# A Nanobody on the Helices of an HNH Endonuclease

## The starting pose

Our target is an HNH endonuclease from Bacteroidota, possibly just one domain of it. Enzymes of this family cut nucleic acids. The binder is a nanobody, a single antibody domain that reaches its target mainly through three loops, CDR1, CDR2 and CDR3. Every structure here, and every verdict on binding, came from computation; nothing was measured at the bench.

Target sequence: MNTKVYYGEKLFDPRWIAKRKHILNRDQFKCVHCKRSEVKLHVHHRQYHIIKRLNVHADPWDYADNLLITLCESCHSKGHRLYEVPIKYI

Starting nanobody: QVQLVESGGGLVQAGGSLRLSCAASGYISSIFLMGWFRQAPGKEREGVAAMYIEDGGTLYADSVKGRFTISRDKGKNTVYLQMDSLKPEDTATYYCAAFVFEPSREPYFQWGQGTQVTVSS

Computed backbone of the complex, before any changes:
């Protein structure tokens, strides 16, 4: 079963676009794992939050900065093969 | 300010292709995302495809994945949307959009005037 979270239309939301840029700036536009720049980068959620009362995922921009990291395509793909992103109920 | 000019819309039969282009001018150093939204009559505007200028990351709506491709002319401030395997439900006004980050302002979307895409069955 695929446990990835799909944010869909929310990735076009200005709050996510601004949050993503904020994280990229913190990480100096480099993959935090392999330190590559000048490659396609992803801003990756280190855990996913489910709001218990509503049984829905938190919005992608509604995470503390330390729960997001910048990874290149390769490192992002490897991480998903090695373990699943944890889910936290809040 | 940033100004956006779209072109490339038109009428095409289902299964056909179109290529949209959007040229940005003005304060272009402040753009960190360019892309396309669309709006059909009676519906809300929705994101279609976008590209992050600084890192090349791309976004696609699920409904267009595998059919539409966003690209850019590196060194020029132009993005393109290649639309293949067009369906009648792709009929909409397509708006170029830029997400702009200027010092001392909240980030905002700048919009083009829109170009009509009509897909007939």
């Amino acid at each position: 079963m695929n446990t990835k979270v799909y944010y869909g239309e929310k990735l076009f939301d200005p709050r996510w676009i601004a949050k993503r840029k904020h994280i990229l700036n913190r990480d100096q536009f480099k993959c935090v794992h392999c330190k590559r720049s000048e490659v396609k980068l992803h801003v990756h959620h280190r855990q996913y939050h489910i709001i218990k009362r509503l049984n829905v995922h938190a919005d992608p921009w509604d995470y503390a900065d330390n729960l997001l990291i910048t990874l290149c395509e390769s490192c992002h793909s490897k991480g998903h093969r090695l373990y699943e992103v944890p889910i936290k109920y809040i | 300010q940033v100004q956006l000019v779209e072109s490339g819309g038109g009428l095409v039969q289902a299964g056909g292709s179109l290529r949209l282009s959007c040229a940005a001018s003005g304060y272009i150093s402040s753009i960190f995302l360019m892309g396309w939204f669309r709006q059909a009559p009676g519906k809300e505007r929705e994101g279609v495809a976008a590209m992050y200028i600084e890192d090349g990351g791309t976004l696609y709506a699920d409904s267009v994945k595998g059919r539409f491709t966003i690209s850019r002319d590196k060194g020029k401030n132009t993005v393109y949307l290649q639309m293949d395997s067009l369906k009648p439900e792709d009929t909409a006004t397509y708006y170029c959009a830029a997400f702009v980050f200027e010092p001392s302002r909240e980030p905002y979307f700048q919009w083009g005037q829109g170009t009509q895409v009509t897909v007939s069955s």

Residues are numbered sequentially along each chain, not by an antibody scheme.

In the starting pose, the nanobody sat mostly on the target's helices. From CDR3, the binder's Phe99 and Phe109 both packed against the target's Pro14 and Ile17. From CDR1, the binder's Phe32 and Leu33 also met Ile17, with Phe32 touching the target's Lys21 as well. CDR2 spread widest: its Leu59 lay on the target's Leu11 and Phe12, its Tyr52 on Ile17 and Arg20, and two acids, Glu54 and Asp55, formed salt bridges with the target's Lys21 and Arg20. Glu54 also touched the target's Phe29, and Asp55 its Leu41. Beneath the loops, the binder's Ala50 and framework Phe37 leaned on Phe12.

So we had a greasy centre with charged pairs beside it. Each trial altered the best design so far, which I'll call the incumbent.

## CDR2 and CDR1, near Leu41 and Lys21

The first trial put asparagine in place of Gly57, in the binder's CDR2. The new design was predicted to bind more tightly, and it became the incumbent. Gly57 had come only marginally close to the target's Arg20 and Lys40. Asn57 hydrogen-bonded to the backbone of the target's Leu41, and the binder's Asp55 gained a hydrogen bond there too, along with packing on Lys40. The binder's Glu54 lost its salt bridge with Lys21. A likely reason for the net gain is that a polar side chain could use a polar backbone that glycine, having no side chain, could not.

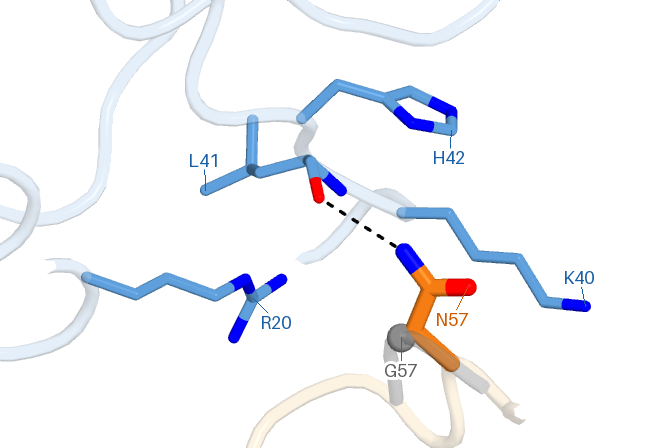
Asparagine (orange) in place of Gly57 (gray), near the target's Arg20, Lys40, Leu41 and His42 (blue). Throughout, dashed lines are the polar contacts of just the one model drawn; only those that persist from model to model count as bonds in the text.

The second trial made two substitutions in CDR1: aspartate in place of Phe32 and glutamine in place of Met34. Together they were predicted to boost binding, and the pair was carried forward. Phe32 had packed on the target's Ile17, Lys21 and Phe29; Asp32 formed a salt bridge with Lys21 instead. Position 34 had no steady contact with the target before or after. Opposite charges meeting at Lys21 may explain the gain, but the two substitutions were never separated.

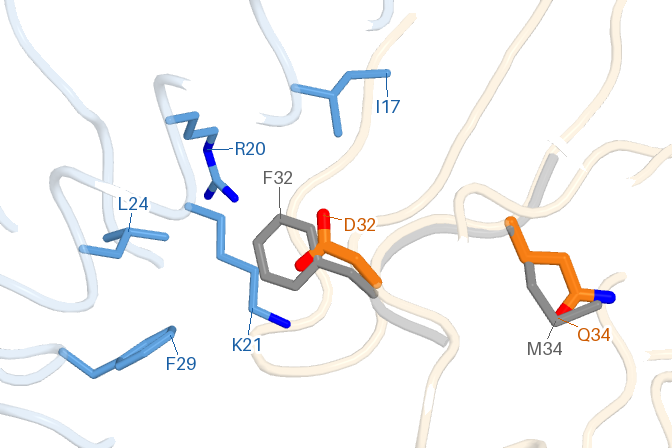
Aspartate in place of Phe32 and glutamine in place of Met34, with the target's Ile17, Arg20, Lys21, Leu24 and Phe29.

## Tyr52 and the CDR3 phenylalanines, over the helices

Next came a single substitution in CDR2, aspartate in place of Tyr52. Binding was predicted to be far weaker, so the incumbent stayed. Tyr52 had packed on the target's Arg20. On paper, an acid beside an arginine sounds attractive, yet the model could not place the new design with any confidence, so there are no new contacts to read. Perhaps the charge did not make up for the lost aromatic ring.

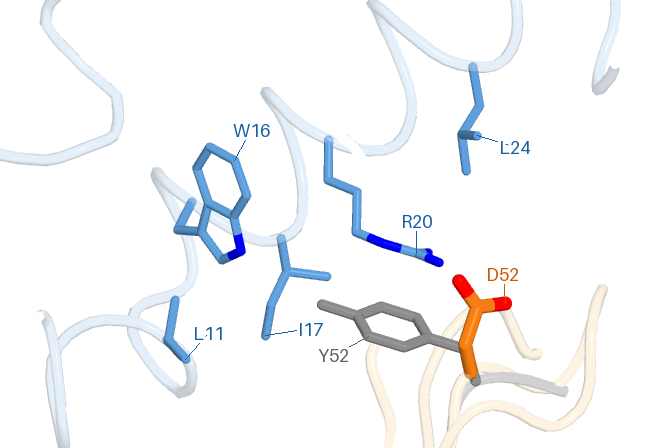
Aspartate in place of Tyr52, laid onto the earlier design's pose, with the target's Leu11, Trp16, Ile17, Arg20 and Leu24.

The fourth trial paired valine in place of Tyr52 with serine in place of Phe99, in CDR3. The modelled interaction became much weaker, and the incumbent held. Val52 made only slight contact with the target's Ile17 and Arg20. Phe99 had covered Pro14, Ile17 and Ala18; Ser99 kept only Pro14. The binder's Asp55 and Asn57 also lost their hydrogen bonds to the backbone of Leu41. Both new side chains were smaller than the old ones, which probably left apolar surface uncovered, though the trial cannot say which mattered more.

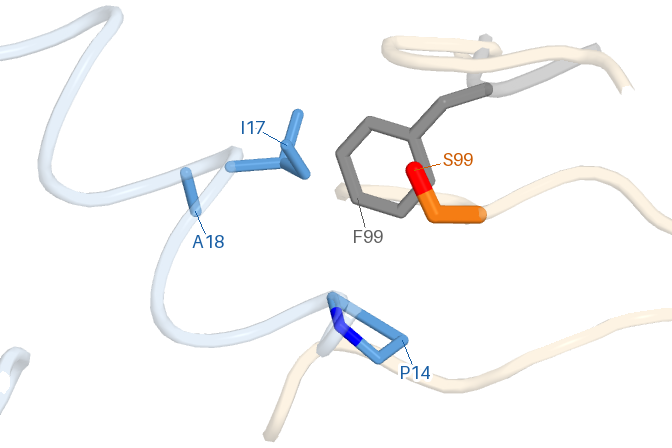
Serine in place of Phe99, with the target's Pro14, Ile17 and Ala18.

Then Phe99 was tested alone, with tryptophan in its place. This too was predicted to diminish binding severely, and the incumbent was kept. Trp99 still packed on the target's Pro14 and Ile17 but no longer on Ala18, and the binder's Phe101 also let go of Ala18. Aromatic character by itself was evidently not enough in the model; the larger ring system may simply have fitted less well.

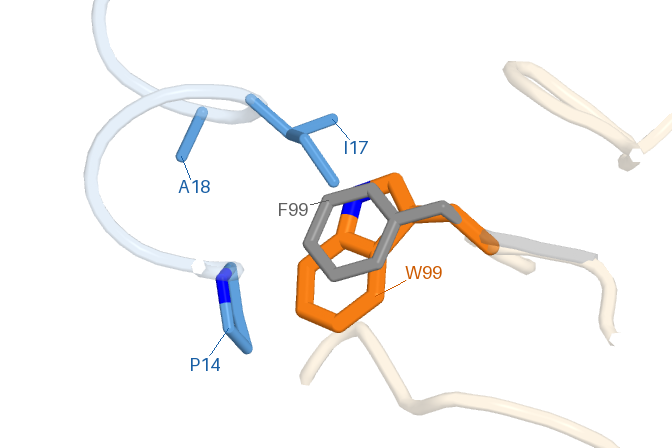
Tryptophan in place of Phe99, with the target's Pro14, Ile17 and Ala18.

The sixth trial placed leucine at two positions, in place of Gly56 in CDR2 and in place of Phe109 in CDR3. The design was predicted to bind much more weakly, leaving the incumbent unchanged. Phe109 had packed on the target's Pro14 and Ile17, while Leu109 made only light contact with Pro14. Leu56 found no steady partner, and the binder's Asp55 lost its contacts with Lys40 and Leu41. Losing an aromatic side chain at 109 is a plausible cause, but the leucine at 56 may have contributed.

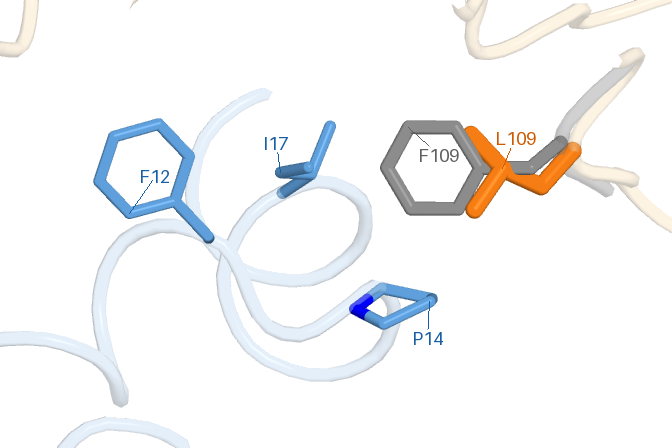
Leucine in place of Phe109, with the target's Phe12, Pro14 and Ile17.

Trial seven stayed within CDR2, with serine in place of Tyr52 and alanine in place of Leu59. A steep loss of binding was predicted, and the incumbent remained. Tyr52 had rested on the target's Arg20 and Leu59 on its Leu11 and Phe12. With both cut back, the model gave no trustworthy placement. Two large side chains had become small ones, so lost buried surface is a fair guess, shared between the positions.

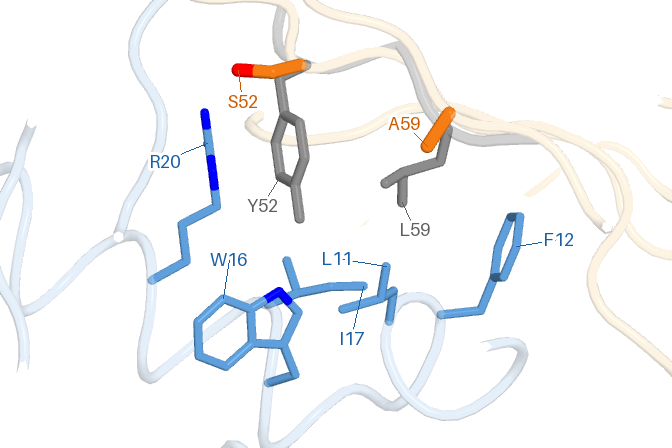
Serine in place of Tyr52 and alanine in place of Leu59, laid onto the earlier design's pose, with the target's Leu11, Phe12, Trp16, Ile17 and Arg20.

## Gly56, and the helix face again

The eighth trial returned to position 56 alone, with alanine in place of Gly56. Predicted binding was essentially unchanged, and the incumbent was retained. Glycine and alanine alike made only faint contact with the target's Lys40. One extra methyl group, with little to touch, made little difference.

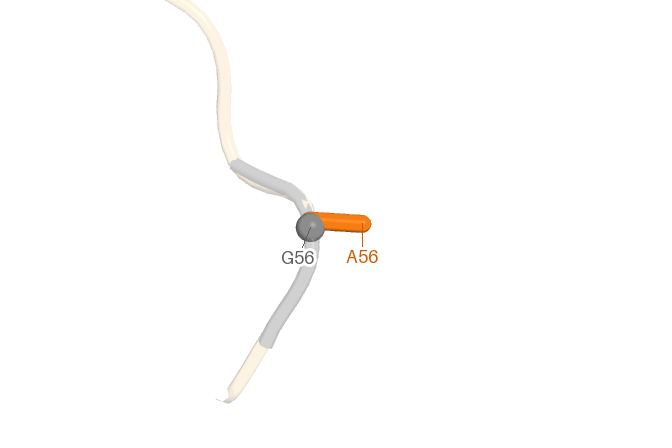
Alanine in place of Gly56, with no target residue close enough to be drawn.

Trial nine combined phenylalanine in place of Tyr52 with leucine in place of Phe109. The modelled interaction weakened greatly, so the incumbent carried on. Phe52 kept its packing on the target's Arg20 and added Ile17. Leu109 held on to Pro14 but lost Ile17, while the binder's Asp55 and Phe101 lost packing on Lys40 and Ala18. The contacts cast more suspicion on position 109 than on 52, but they do not settle it.

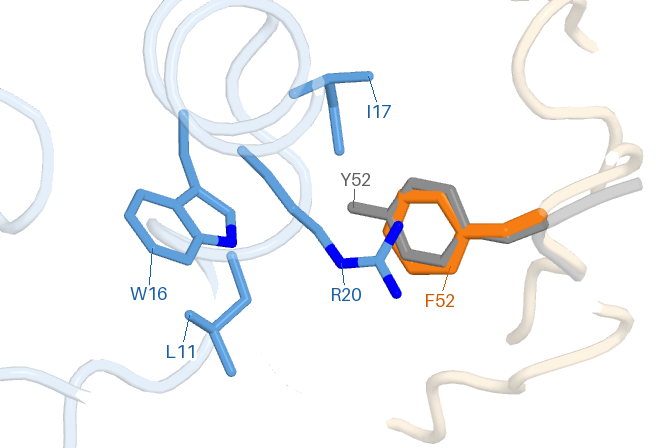
Phenylalanine in place of Tyr52, with the target's Leu11, Trp16, Ile17 and Arg20.

In the tenth trial, valine took the place of Leu33 in CDR1 and aspartate the place of Phe101 in CDR3. Much weaker binding was predicted, and the incumbent stood. Val33 still packed on the target's Ile17. Phe101 had packed on Ala18 and Lys21, whereas Asp101 only brushed Lys21 and formed no salt bridge. The likelier culprit is the exchange of a large apolar side chain for a small charged one, though valine was not cleared.

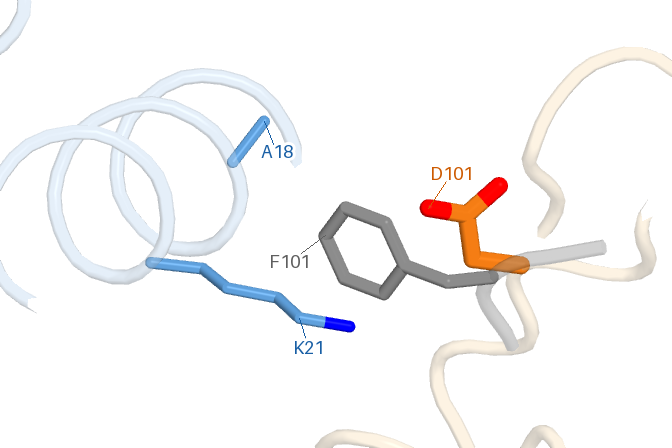
Aspartate in place of Phe101, with the target's Ala18 and Lys21.

## The outer edge of CDR2, by Phe29 and Lys40

Trial eleven changed two neighbours in CDR2: arginine in place of Glu54 and tyrosine in place of Asp55. The pair was predicted to bind more tightly and became the new incumbent. Arg54 packed on the target's Phe29, just as Glu54 had. Asp55 gave up its salt bridge with Arg20 and its hydrogen bond to the backbone of Leu41; in exchange, Tyr55 packed across Glu38, Val39, Lys40 and Leu41. That broader contact probably helped, though Arg54's share is unknown.

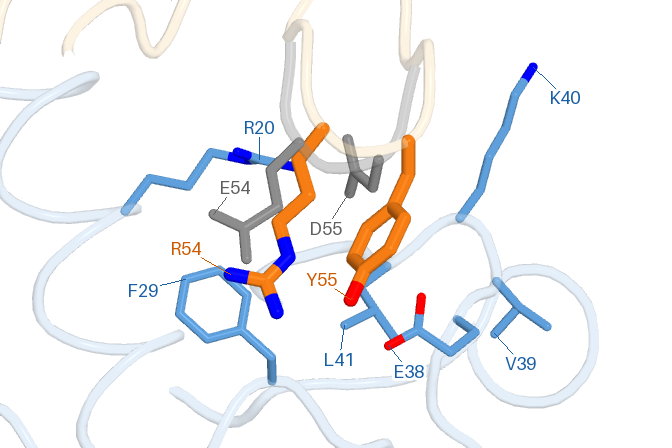
Arginine in place of Glu54 and tyrosine in place of Asp55, with the target's Arg20, Phe29, Glu38, Val39, Lys40 and Leu41.

The next trial set valine in place of Tyr55 and arginine in place of Phe101. Binding was predicted to fall sharply, and the incumbent was not replaced. Tyr55 had covered the stretch from the target's Glu38 to Leu41, and Phe101 had packed on Ala18 and Lys21. No reliable pose emerged for the new pair. Less bulk at 55 and a positive charge near Lys21 could each have hurt.

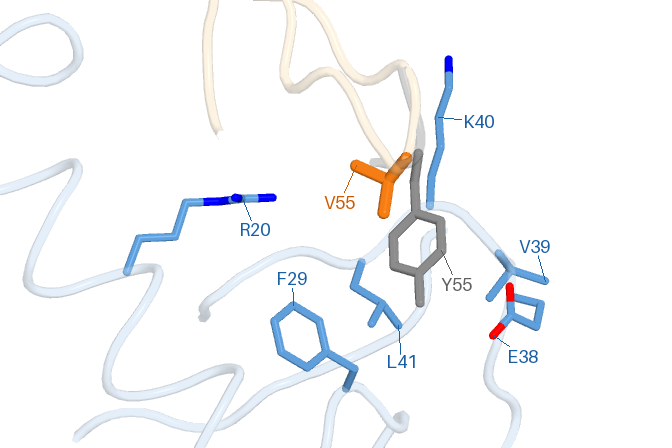
Valine in place of Tyr55, laid onto the earlier design's pose, with the target's Arg20, Phe29, Glu38, Val39, Lys40 and Leu41.

Trial thirteen joined alanine in place of Arg54 to glutamine in place of Phe99. The result was predicted to be far weaker binding, and the incumbent stayed put. Ala54 lost the contact with the target's Phe29. Gln99 hydrogen-bonded to the backbone of Pro14 and still packed on Pro14 and Ile17, but not on Ala18. A polar side chain on a largely apolar patch is one possible reason; the loss at 54 is another.

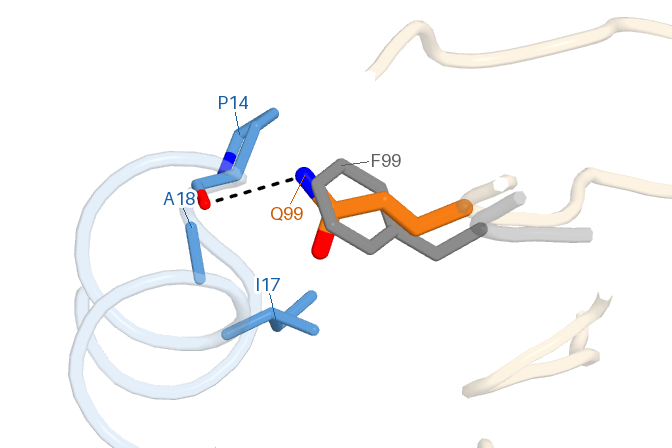
Glutamine in place of Phe99, with the target's Pro14, Ile17 and Ala18.

In trial fourteen, histidine replaced Asn57 and leucine replaced Phe101. The design was predicted to bind much more weakly, so nothing was carried forward. His57 still packed on the target's Lys40 but lost the hydrogen bond to the backbone of Leu41. Leu101 kept Lys21 and lost Ala18. The binder's Tyr55 also lost its packing on Val39, Lys40 and Leu41. With so much shifting at once, the cause cannot be pinned to either position.

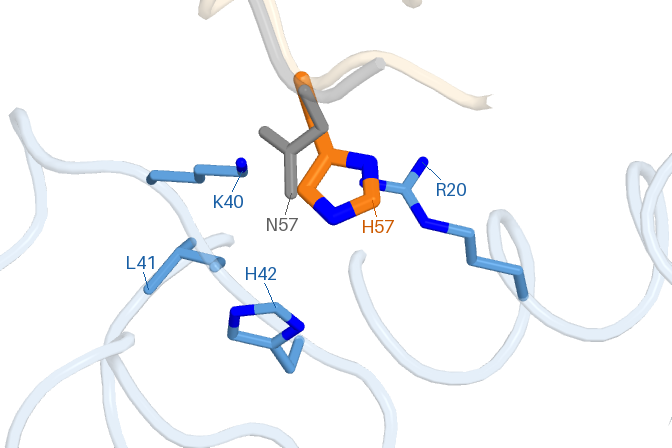
Histidine in place of Asn57, with the target's Arg20, Lys40, Leu41 and His42.

Trial fifteen brought leucine in place of Tyr55 and aspartate in place of Gly56. Predicted binding came out about level, and the incumbent was kept. Leu55 still packed on the target's Glu38, Val39 and Leu41, losing only Lys40, and Asp56 grazed Lys40 much as glycine had. A fairly large apolar side chain seems able to do most of tyrosine's work here, unless one substitution masked the other.

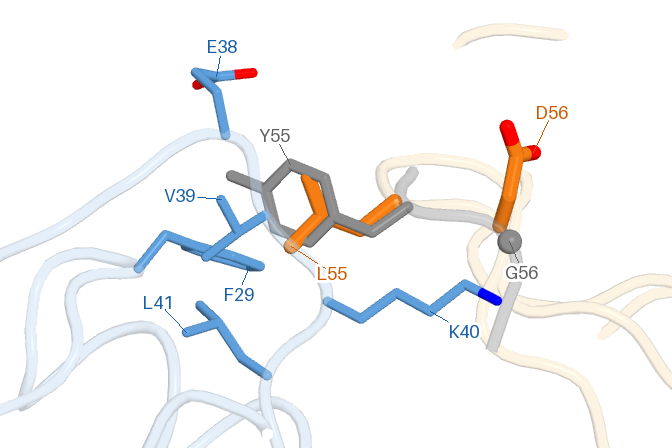
Leucine in place of Tyr55 and aspartate in place of Gly56, with the target's Phe29, Glu38, Val39, Lys40 and Leu41.

Trial sixteen introduced lysine in place of Leu59 and leucine in place of Pro107, in CDR3. A large drop in binding was predicted, and the incumbent survived. Leu59 had packed on the target's Leu11 and Phe12; Lys59 made only slight contact with Phe12. Leu107 actually gained packing on Ala18. A charged side chain in a greasy spot is the natural suspect, but Leu107 was not tested separately.

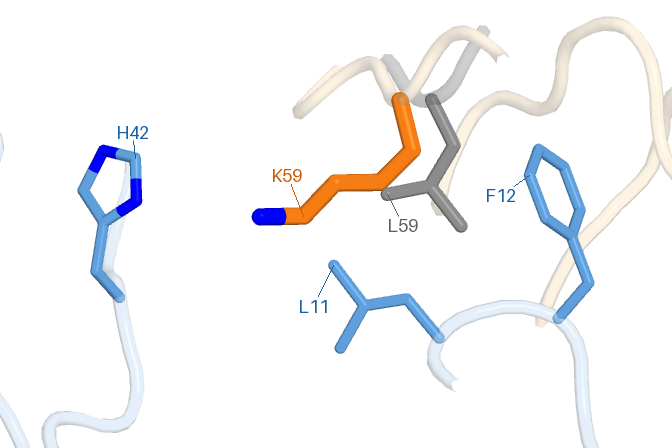
Lysine in place of Leu59, with the target's Leu11, Phe12 and His42.

Trial seventeen changed one residue, with lysine in place of Tyr55. The modelled interaction became far weaker, and the incumbent was left as it was. All of Tyr55's packing on the target's Glu38, Val39, Lys40 and Leu41 disappeared, and Lys55 made a hydrogen bond to the backbone of Ser37 instead. One polar contact probably did not repay the lost packing.

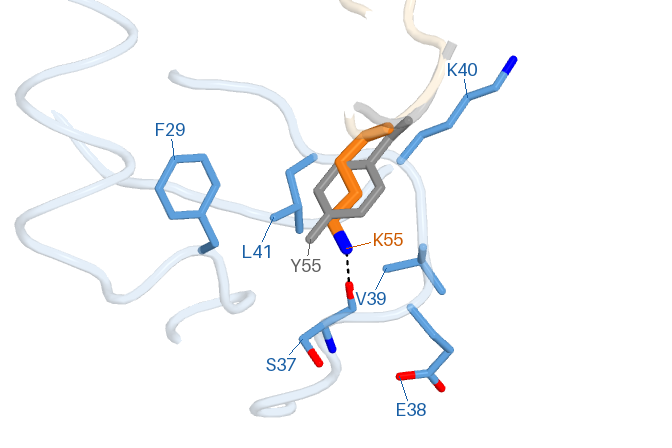
Lysine in place of Tyr55, with the target's Phe29, Ser37, Glu38, Val39, Lys40 and Leu41.

## The final design

The best design overall was therefore the incumbent from trial eleven. It carried Asp32, Gln34, Arg54, Tyr55 and Asn57, and it was predicted to bind far more tightly than the starting nanobody, with a confident modelled interface.

Final nanobody: QVQLVESGGGLVQAGGSLRLSCAASGYISSIDLQGWFRQAPGKEREGVAAMYIRYGNTLYADSVKGRFTISRDKGKNTVYLQMDSLKPEDTATYYCAAFVFEPSREPYFQWGQGTQVTVSS

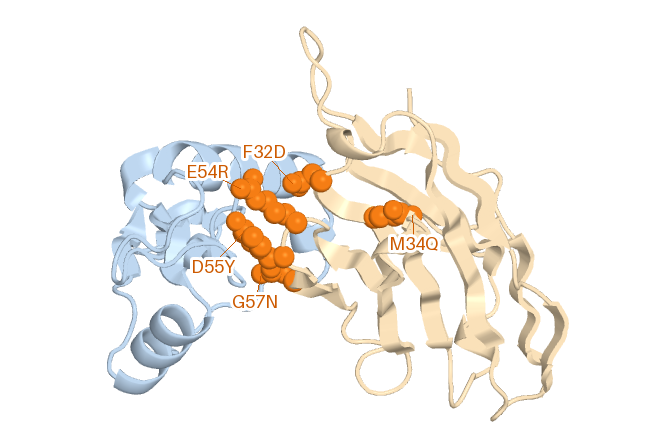
The whole final complex, with the target in pale blue, the binder in pale orange, and the side chains that differ from the start as orange spheres.

## What this target wants from a binder

The predictions favor an apolar, largely aromatic core over the target's helices. At binder position 99, phenylalanine was preferred: tryptophan failed on its own, and serine and glutamine failed in company. Phenylalanine also looks best kept at 109 and 101, and leucine at 59, although every substitution there came with another. At 52, aspartate alone was costly, so tyrosine is the safer choice; phenylalanine was never tested by itself.

Around that core, the predictions favor polar groups with a definite partner. Asp32 facing the target's Lys21 and Asn57 reaching the backbone of Leu41 both belonged to improved designs, though Asp32 arrived alongside Gln34. At 55, they favor a broad side chain that packs along Glu38 to Leu41. Tyrosine did this, leucine appeared to come close, and lysine did not. Arg54 touches Phe29, but its own value remains open. Position 56 has little to gain: alanine was neutral there, and leucine remains unresolved.

What to avoid, on these predictions, is trimming the large side chains over the helices, or putting charge among them in the hope that a nearby lysine or arginine will compensate.